# Redesigning a nanobody against a MoaD/ThiS family protein

The target is a MoaD/ThiS family protein from a Thorarchaeota archaeon.

Target sequence: MRVQVKLYATLREYAAPDNEIGASFEVQLIGNALEDLFKQLGFGMERAKIVMINGGSVVDLSTQLNEDDLVLIFPPVGGGVV

Starting nanobody, numbered sequentially along the chain: EVKLVESGGGLVQPGGSLRLSCAASGSISSFLAVGWYRQTPGKQRDLVADIIILGILVYGDSVKGRFTISRDNTKNTVYLQMNSLKPEDTAVYYCYGDDMYSPAYWGQGTQVTVSS

Modelled complex:
């Protein structure tokens, strides 16, 4: 299935090579769960504090995705503020 | 449509400080992220600092402990306080804003030069 992904802040290093800052990119997802998306993006779930699907926050990484979902992923803390 | 205008750049000696301001032409309170990127010639824009949802602050590794990002929602303004500046901080600094559905908003950039 196809989903649209938007990565924020330090997570952008895992975006598609030509993805512009602030733009979504398409992922042809193998599987149907949010966990499967993290595997394909190449970073662990510990790097994601907040996930939003179509404008709604989710807390369960077993959440199932649908075709053309917009998935926003935010890091937990980006600075190591002491 | 929101327009972002940066100010406060300039020439400063190593160890010095600058404060950048980014004035928005409209409300930025609903943005999912506001912040600063910087670019040196021939390179991609690098994250400097970002305020994302829930007020979470994110800094690039090279500026942690030296730079502080903040915002004033009553003035629709984002600030970057830059302390202990180094020659490698020399770049064009861009203000950045992002909402869920639109392409990112960018300012025109302000030059910061750190040189003796």
């Amino acid at each position: 299935m196809r989903v649209q992904v938007k990565l924020y802040a330090t997570l952008r290093e895992y975006a598609a090579p030509d993805n512009e800052i602030g733009a979504s990119f398409e992922v042809q997802l193998i599987g149907n769960a949010l966990e499967d998306l993290f595997k394909q993006l190449g970073f662990g779930m510990e790097r994601a504090k907040i996930v939003m699907i179509n404008g709604g926050s989710v807390v369960d990484l077993s959440t199932q995705l649908n075709e053309d979902d917009l998935v926003l992923i935010f890091p937990p803390v980006g600075g190591g503020v002491v | 449509e929101v327009k972002l205008v940066e100010s406060g750049g300039g020439l400063v000696q190593p160890g010095g400080s600058l404060r950048l301001s980014c004035a928005a032409s409209g409300s930025i309170s609903s943005f999912l992220a506001v912040g600063w990127y910087r670019q040196t010639p021939g390179k991609q824009r690098d994250l400097v600092a970002d305020i994302i949802i829930l007020g979470i602050l994110v800094y690039g590794d090279s500026v942690k402990g030296r730079f502080t990002i903040s915002r004033d929602n009553t003035k629709n303004t984002v600030y970057l306080q830059m302390n202990s500046l180094k020659p490698e901080d020399t770049a064009v600094y861009y203000c950045y804003g992002d909402d869920m559905y639109s392409p990112a908003y960018w300012g025109q950039g302000t030059q910061v030069t750190v040189s003796s």

Every structure and every verdict on binding given here was computed by structure prediction; nothing was measured in the laboratory.

## 1. I52L and D98N

I52, in CDR2, lay against the target's F74 and P75. D98, in CDR3, formed a salt bridge with the target's K6 and a hydrogen bond to its Y8. The variant replaced them with leucine and asparagine.

It was predicted to bind more tightly than the start, and both replacements were carried forward. L52 kept its neighbors and added Y8. N98 gave up the salt bridge, kept the Y8 hydrogen bond and gained one to the backbone of G22. A neutral amide can bond to several polar partners, which may have offset the lost charge pair, though the two edits were not separated.

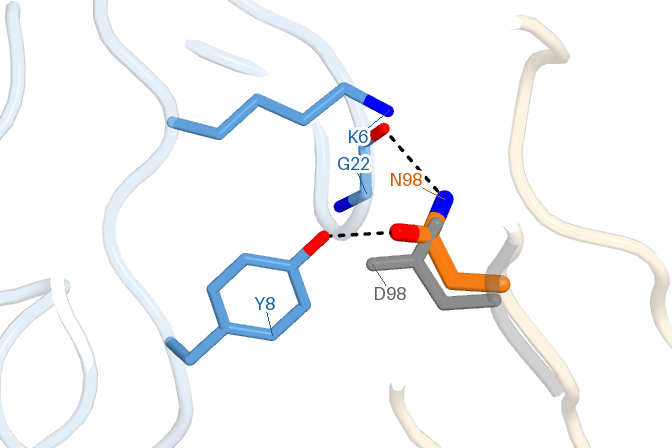
Close-up of D98N, with the old side chain in gray, the new one in orange and the target's K6, Y8 and G22 in blue. In every panel, a dashed line is a polar contact in that particular model; only those that persist from model to model count as bonds in the text.

## 2. I53A and L57M

Both replacements fell in CDR2. I53 sat against the target's I50 and F74, while L57 paired with G78 through a backbone-to-backbone hydrogen bond.

This variant was predicted to bind far more weakly, so the best design so far stood. The model gave no reliable placement for it, and its new contacts cannot be read. Alanine is much smaller than isoleucine and probably covers less of the greasy surface at I50 and F74, but L57M may have contributed too.

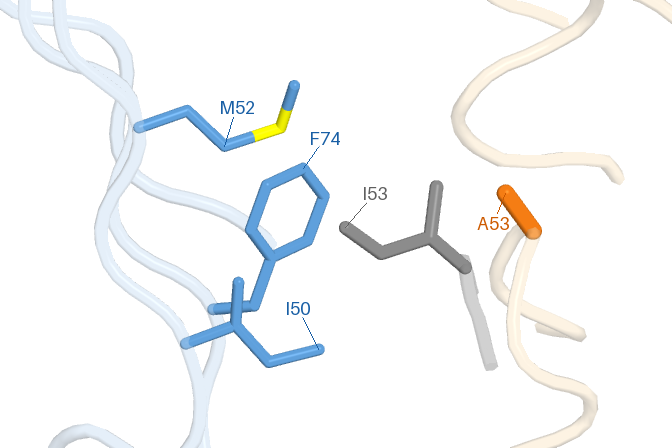
Close-up of I53A, laid onto the earlier design's pose, with the target's I50, M52 and F74.

## 3. S102V and A104K

S102 and A104 are both in CDR3, near the edge of the contact. S102 made only slight contact with the target's K6 and G22, and A104 only slight contact with I21 and G22. Valine and lysine took their places.

The prediction put the variant far behind, and it was dropped. The binding pose was too uncertain to show where the new side chains went. Lysine is long and charged where alanine was small, so crowding beside I21 and G22 is a plausible cause, but the pair was tested only together.

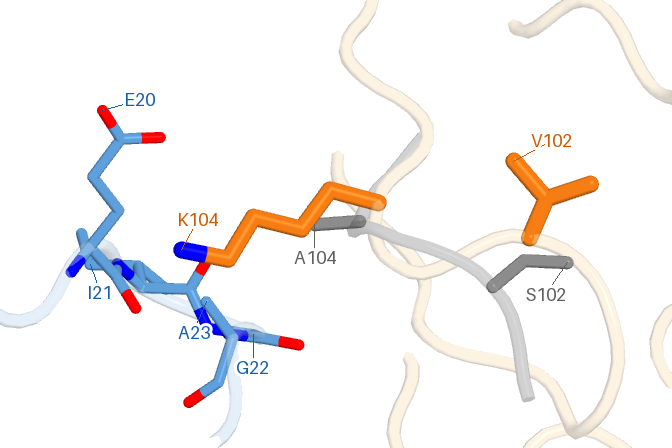
Close-up of A104K and S102V, laid onto the earlier design's pose, with the target's E20, I21, G22 and A23.

## 4. L32V, I53P and I56N

L32, in CDR1, rested on the target's Y8 and F74. In CDR2, I53 touched I50 and F74, and I56 touched K49 and I50. The replacements were valine, proline and asparagine.

The variant came out ahead in the prediction, and all three were carried forward. V32 kept its old neighbors and reached L72 as well. P53 now met M52 and F74, and N56 moved to V77. Valine and proline are still nonpolar, which suits these target residues, but the gain belongs to the trio and cannot be assigned to one member.

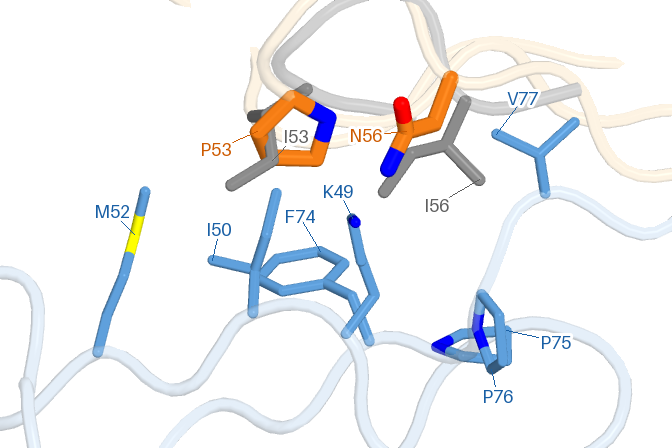
Close-up of I56N and I53P, with the target's K49, I50, M52, F74, P75, P76 and V77.

## 5. Y96W and D99R

Y96, in CDR3, only grazed the target's I21. Its CDR3 neighbor D99 held K6 through a hydrogen bond from its own backbone. Tryptophan and arginine replaced them.

Binding was predicted to improve, and W96 and R99 joined the best design so far. W96 now covered Y8, I21 and G22, while R99 kept the same backbone bond to K6. The larger aromatic surface of tryptophan is the likelier source of the gain, since the contacts at 99 did not change, but no variant isolated it.

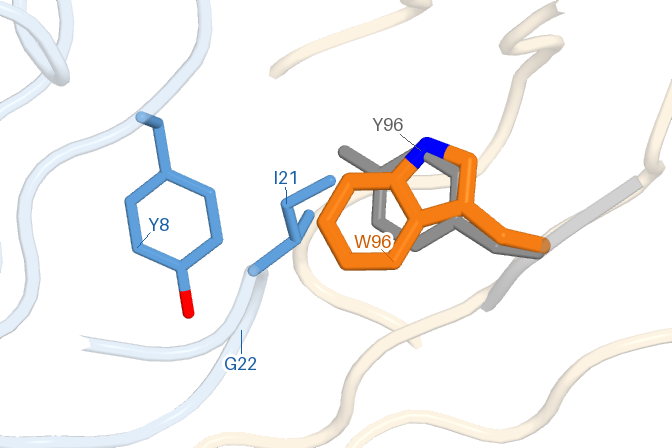
Close-up of Y96W, with the target's Y8, I21 and G22.

## 6. N56L, N98D, R99Y and M100V

N56 lay against the target's V77. N98 bonded to K6, Y8 and the backbone of G22. R99 and M100 each held K6 through their backbones, and M100 also covered G55 and L72. This variant changed all four, returning position 98 to its original aspartate.

It was predicted to bind more weakly and was set aside. L56 added contact with K49, and positions 99 and 100 kept theirs. D98 regained the salt bridge with K6 but lost the bond to G22. That loss may have mattered more than the regained charge pair, though four edits at once leave this open.

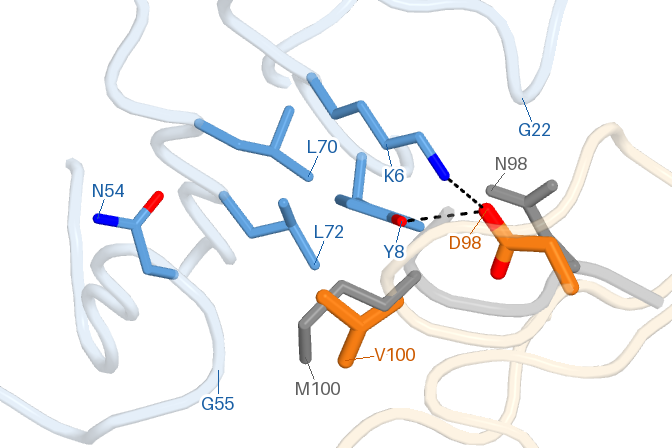
Close-up of M100V and N98D, with the target's K6, Y8, G22, N54, G55, L70 and L72.

## 7. D50N and N98H

D50, in CDR2, made only slight contact with the target's A9. N98 was the CDR3 residue bonded to K6, Y8 and the G22 backbone. The variant put asparagine at 50 and histidine at 98.

Predicted binding was much weaker, and the best design so far was unchanged. No dependable pose emerged, so the fate of N98's bonds is unknown. Histidine's ring is bulkier than asparagine's amide and may not fit among the same partners, but the loss of charge at 50 could also be responsible.

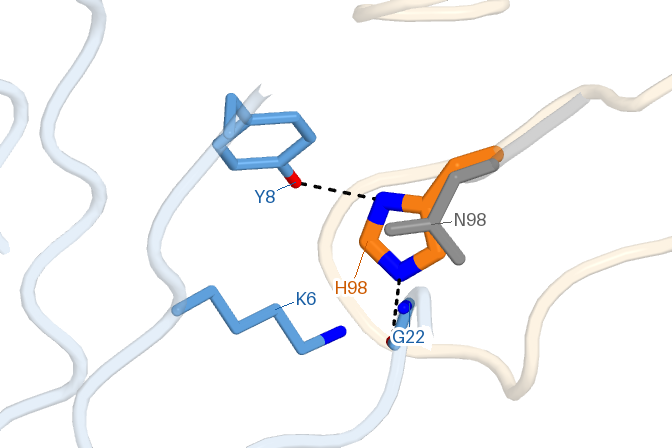
Close-up of N98H, with the target's K6, Y8 and G22.

## 8. L52D and Y101H

L52 lay against the target's F74 and P75, and Y101, in CDR3, covered L70. Aspartate and histidine were introduced.

The variant was predicted to impair binding and was not kept. D52 sat near I50 and F74, and H101 still touched L70. Elsewhere, L57 lost its backbone bond with G78, and W96 lost contact with G22. A charged group against greasy I50 and F74 is a poor match, which probably explains at least part of the setback.

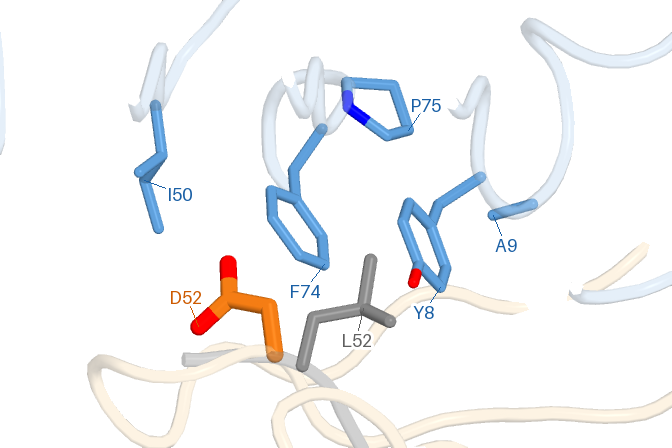
Close-up of L52D, with the target's Y8, A9, I50, F74 and P75.

## 9. Y59R and Y101G

Y59, at the end of CDR2, only skimmed the target's G78. Y101 again was the residue covering L70. The replacements were arginine and glycine.

This variant fell far behind in the prediction, and the best design so far stayed in place. Its pose was not trustworthy enough to list contacts. Glycine has no side chain to cover L70, which is a likely cause, with Y59R as a possible second.

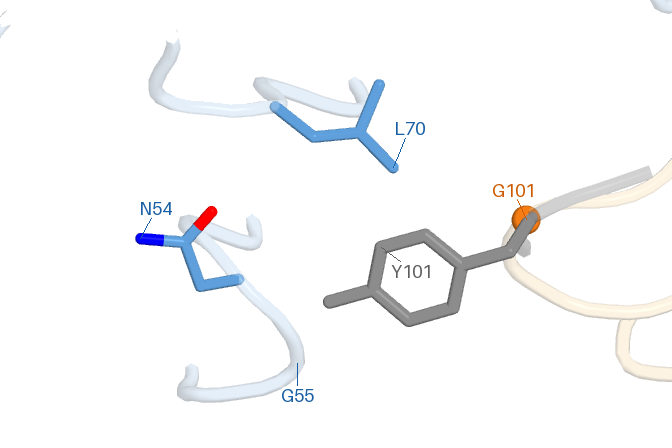
Close-up of Y101G, laid onto the earlier design's pose, with the target's N54, G55 and L70.

## 10. L52N and Y101N

The same two contact points as in the eighth variant, L52 on F74 and P75 and Y101 on L70, were both changed to asparagine.

Binding was predicted to be far weaker, and neither replacement was retained. The model did not settle on a clear arrangement. Asparagine is polar, and both sites face nonpolar target side chains, so a loss of hydrophobic contact is the simplest inference. Which site cost more cannot be told.

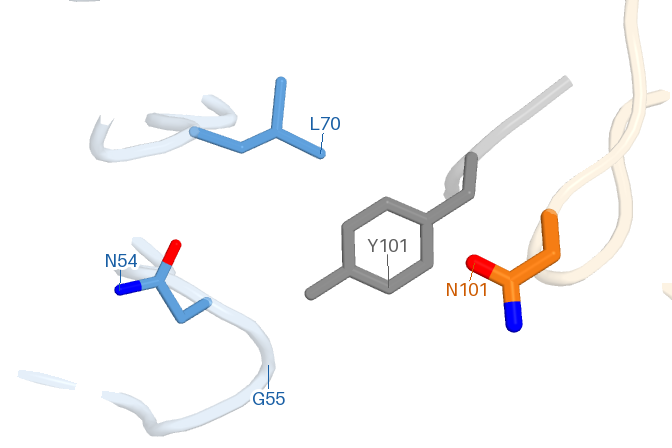
Close-up of Y101N, laid onto the earlier design's pose, with the target's N54, G55 and L70.

## 11. A33S, N56D, L57I and R99F

A33, in CDR1, touched the target's Y8. N56 lay on V77, L57 shared its backbone bond with G78, and R99 held K6 through its backbone. All four were replaced.

The variant came out behind in the prediction and was discarded. S33 and F99 kept the earlier contacts. D56 gained a salt bridge with K49, but I57 lost the bond with G78 and only brushed V77. The new charge pair evidently did not make up for whatever was lost, and the missing backbone bond is one candidate.

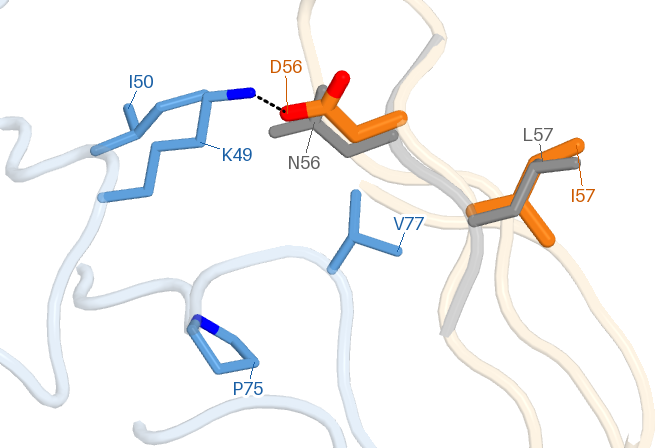
Close-up of N56D and L57I, with the target's K49, I50, P75 and V77.

## 12. V32T, P53G, Y101F and A104S

V32 touched the target's Y8, L72 and F74; P53 met M52 and F74; Y101 covered L70; and A104 slightly touched I21 and G22. Threonine, glycine, phenylalanine and serine replaced them.

Predicted binding dropped sharply, and the best design so far carried on unaltered. With no confident placement, the new contacts are unknown. Threonine is more polar than valine and glycine lacks proline's side chain, so weaker nonpolar contact is plausible. The variant cannot show whether Y101F alone is harmful.

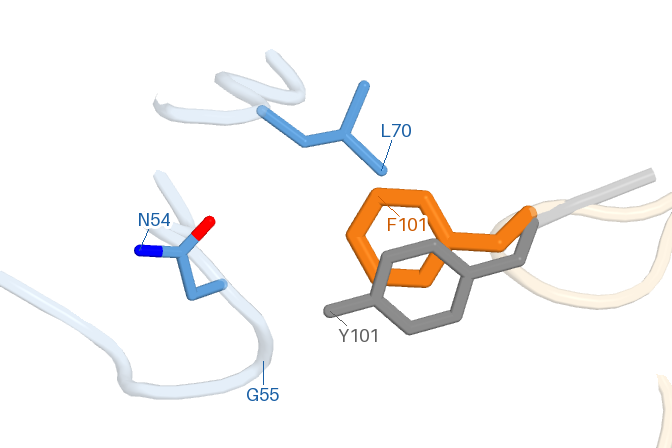
Close-up of Y101F, laid onto the earlier design's pose, with the target's N54, G55 and L70.

## 13. V32A, P53Y and S102W

V32 and P53 held the same nonpolar positions as before, and S102 now bonded to the target's K6 through its backbone. The variant carried alanine, tyrosine and tryptophan there.

It was predicted to bind far more weakly and went no further. Its pose could not be read with confidence. Alanine offers less surface than valine, while tyrosine and tryptophan are much larger than the residues they replaced. Poor size matching is therefore a reasonable guess, with no single culprit.

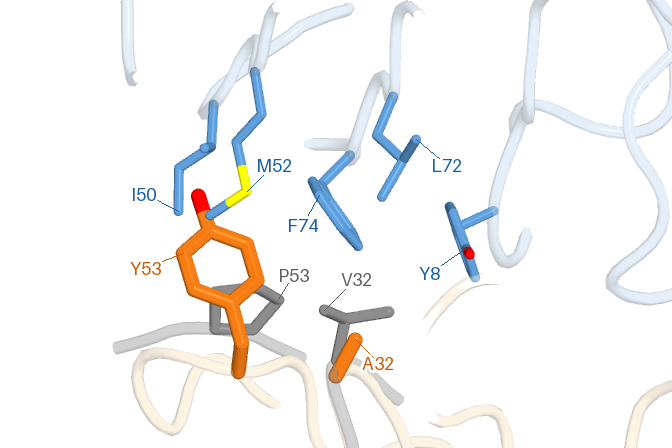
Close-up of P53Y and V32A, laid onto the earlier design's pose, with the target's Y8, I50, M52, L72 and F74.

## 14. P53V and W96V

P53 met the target's M52 and F74, and W96 covered Y8, I21 and G22. Both became valine.

The prediction was far worse, and P53 and W96 were kept. V53 still found nonpolar neighbors, I50 and F74, and M100 gained contact with M52. V96, however, only grazed I21. The loss of tryptophan's broad aromatic surface is the likelier reason, although P53V was not tested alone.

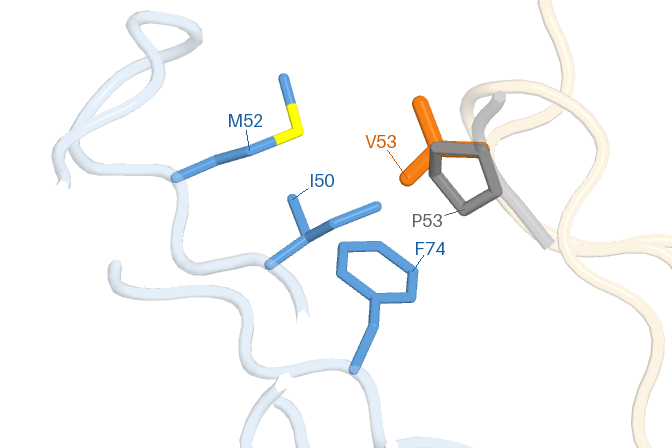
Close-up of P53V, with the target's I50, M52 and F74.

## 15. L52N, L57F, Y59I and N98R

L52 touched F74 and P75, L57 bonded with G78, Y59 skimmed G78, and N98 bonded to K6, Y8 and the G22 backbone. This variant replaced all four.

Binding was predicted to be far weaker, leaving the best design so far as it was. No reliable contacts came out of the model. R98 would place a positive charge near the target's positive K6, so repulsion is a fair inference, but the other three changes may share the blame.

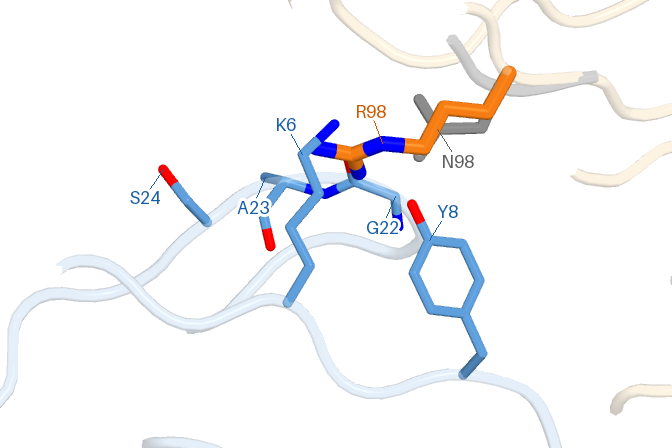
Close-up of N98R, laid onto the earlier design's pose, with the target's K6, Y8, G22, A23 and S24.

## 16. L52I, N56R and N98D

Positions 52 and 98 returned to their starting residues, isoleucine and aspartate, while N56, which lay on the target's V77, became arginine.

The variant was predicted to bind far more weakly and was rejected. I52 kept F74 but lost P75, and R56 stayed on V77. D98 recovered its salt bridge with K6 but lost the bond to G22's backbone. P53 also lost M52, and W96 lost G22. The salt bridge again failed to compensate for the other changes, whose separate costs are unknown.

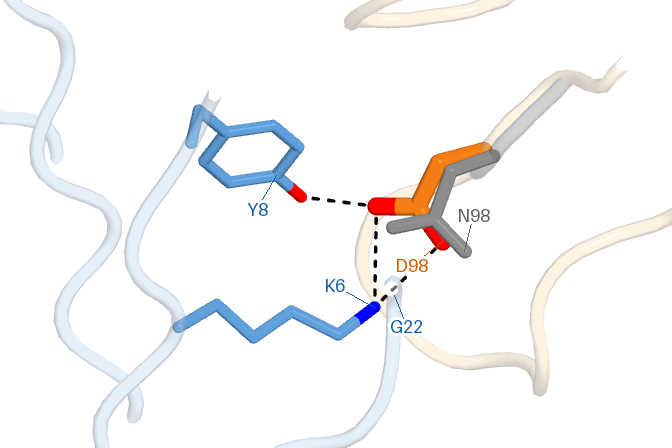
Close-up of N98D, with the target's K6, Y8 and G22.

## 17. V34I, G55D, M100I and S102G

V34, in CDR1, and G55, in CDR2, had no steady contact with the target. In CDR3, M100 held K6 through its backbone and covered G55 and L72 of the target, and S102 also held K6 through its backbone. All four were replaced.

The variant was predicted to bind more tightly, and its replacements were carried forward. I100 and G102 kept the old contacts, I34 and D55 still made none, and V32 lost its touch on Y8. The listed contacts do not explain the gain.

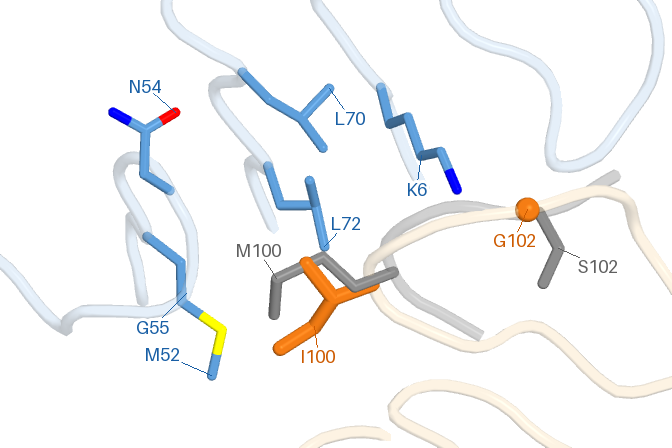
Close-up of M100I and S102G, with the target's K6, M52, N54, G55, L70 and L72.

## The overall best

The seventeenth variant is the best of the run. It is predicted to bind far more tightly than the starting nanobody, with a confidently modelled interface.

Final nanobody: EVKLVESGGGLVQPGGSLRLSCAASGSISSFVAIGWYRQTPGKQRDLVADILPLDNLVYGDSVKGRFTISRDNTKNTVYLQMNSLKPEDTAVYYCWGNRIYGPAYWGQGTQVTVSS

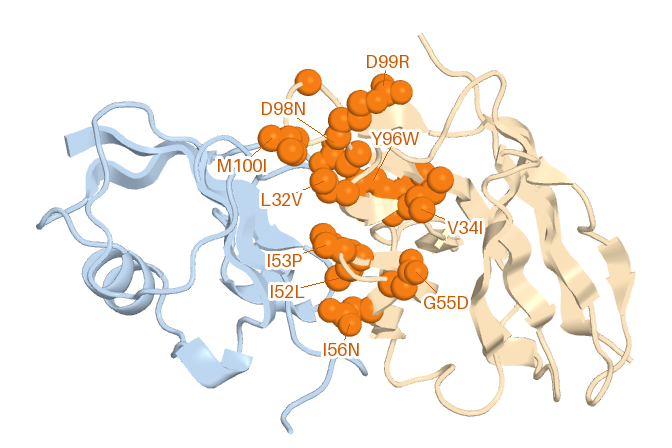
The whole final complex, with the target in pale blue, the binder in pale orange and the side chains that differ from the start shown as orange spheres.

## What this target wants from a binder

The predictions favor a nonpolar core with a small polar cluster beside it. In the core, V32, L52 and P53 meet the target's F74, with M52 and P75 close by. Leucine is favored at 52, where both variants with asparagine and the one with aspartate lost ground. Valine at 32 and proline at 53 outlasted every alternative tried, always in combination with other edits.

In CDR3, the predictions favor a large aromatic at 96, over Y8, I21 and G22, and tyrosine at 101, over L70. Histidine, glycine, asparagine and phenylalanine at 101 all appeared in losing variants. A nonpolar residue suits 100, beside L72. Isoleucine came with a gain and valine with a loss, but neither was tested alone.

The polar cluster centers on N98, which reaches K6, Y8 and the backbone of G22. Aspartate, histidine and arginine there all accompanied losses, so a salt bridge to K6 looks less valuable than asparagine's wider set of bonds. The backbones of 99, 100 and 102 also hold K6. At 102, small glycine is favored over bulky valine or tryptophan.

Keeping L57 is also favored, because its backbone pairs with G78 and every replacement there accompanied a loss. The things to avoid are charged or polar side chains against F74 and L70, shrinking W96, and trading N98 for a charge. Most edits were made in groups, so these are leanings rather than isolated effects.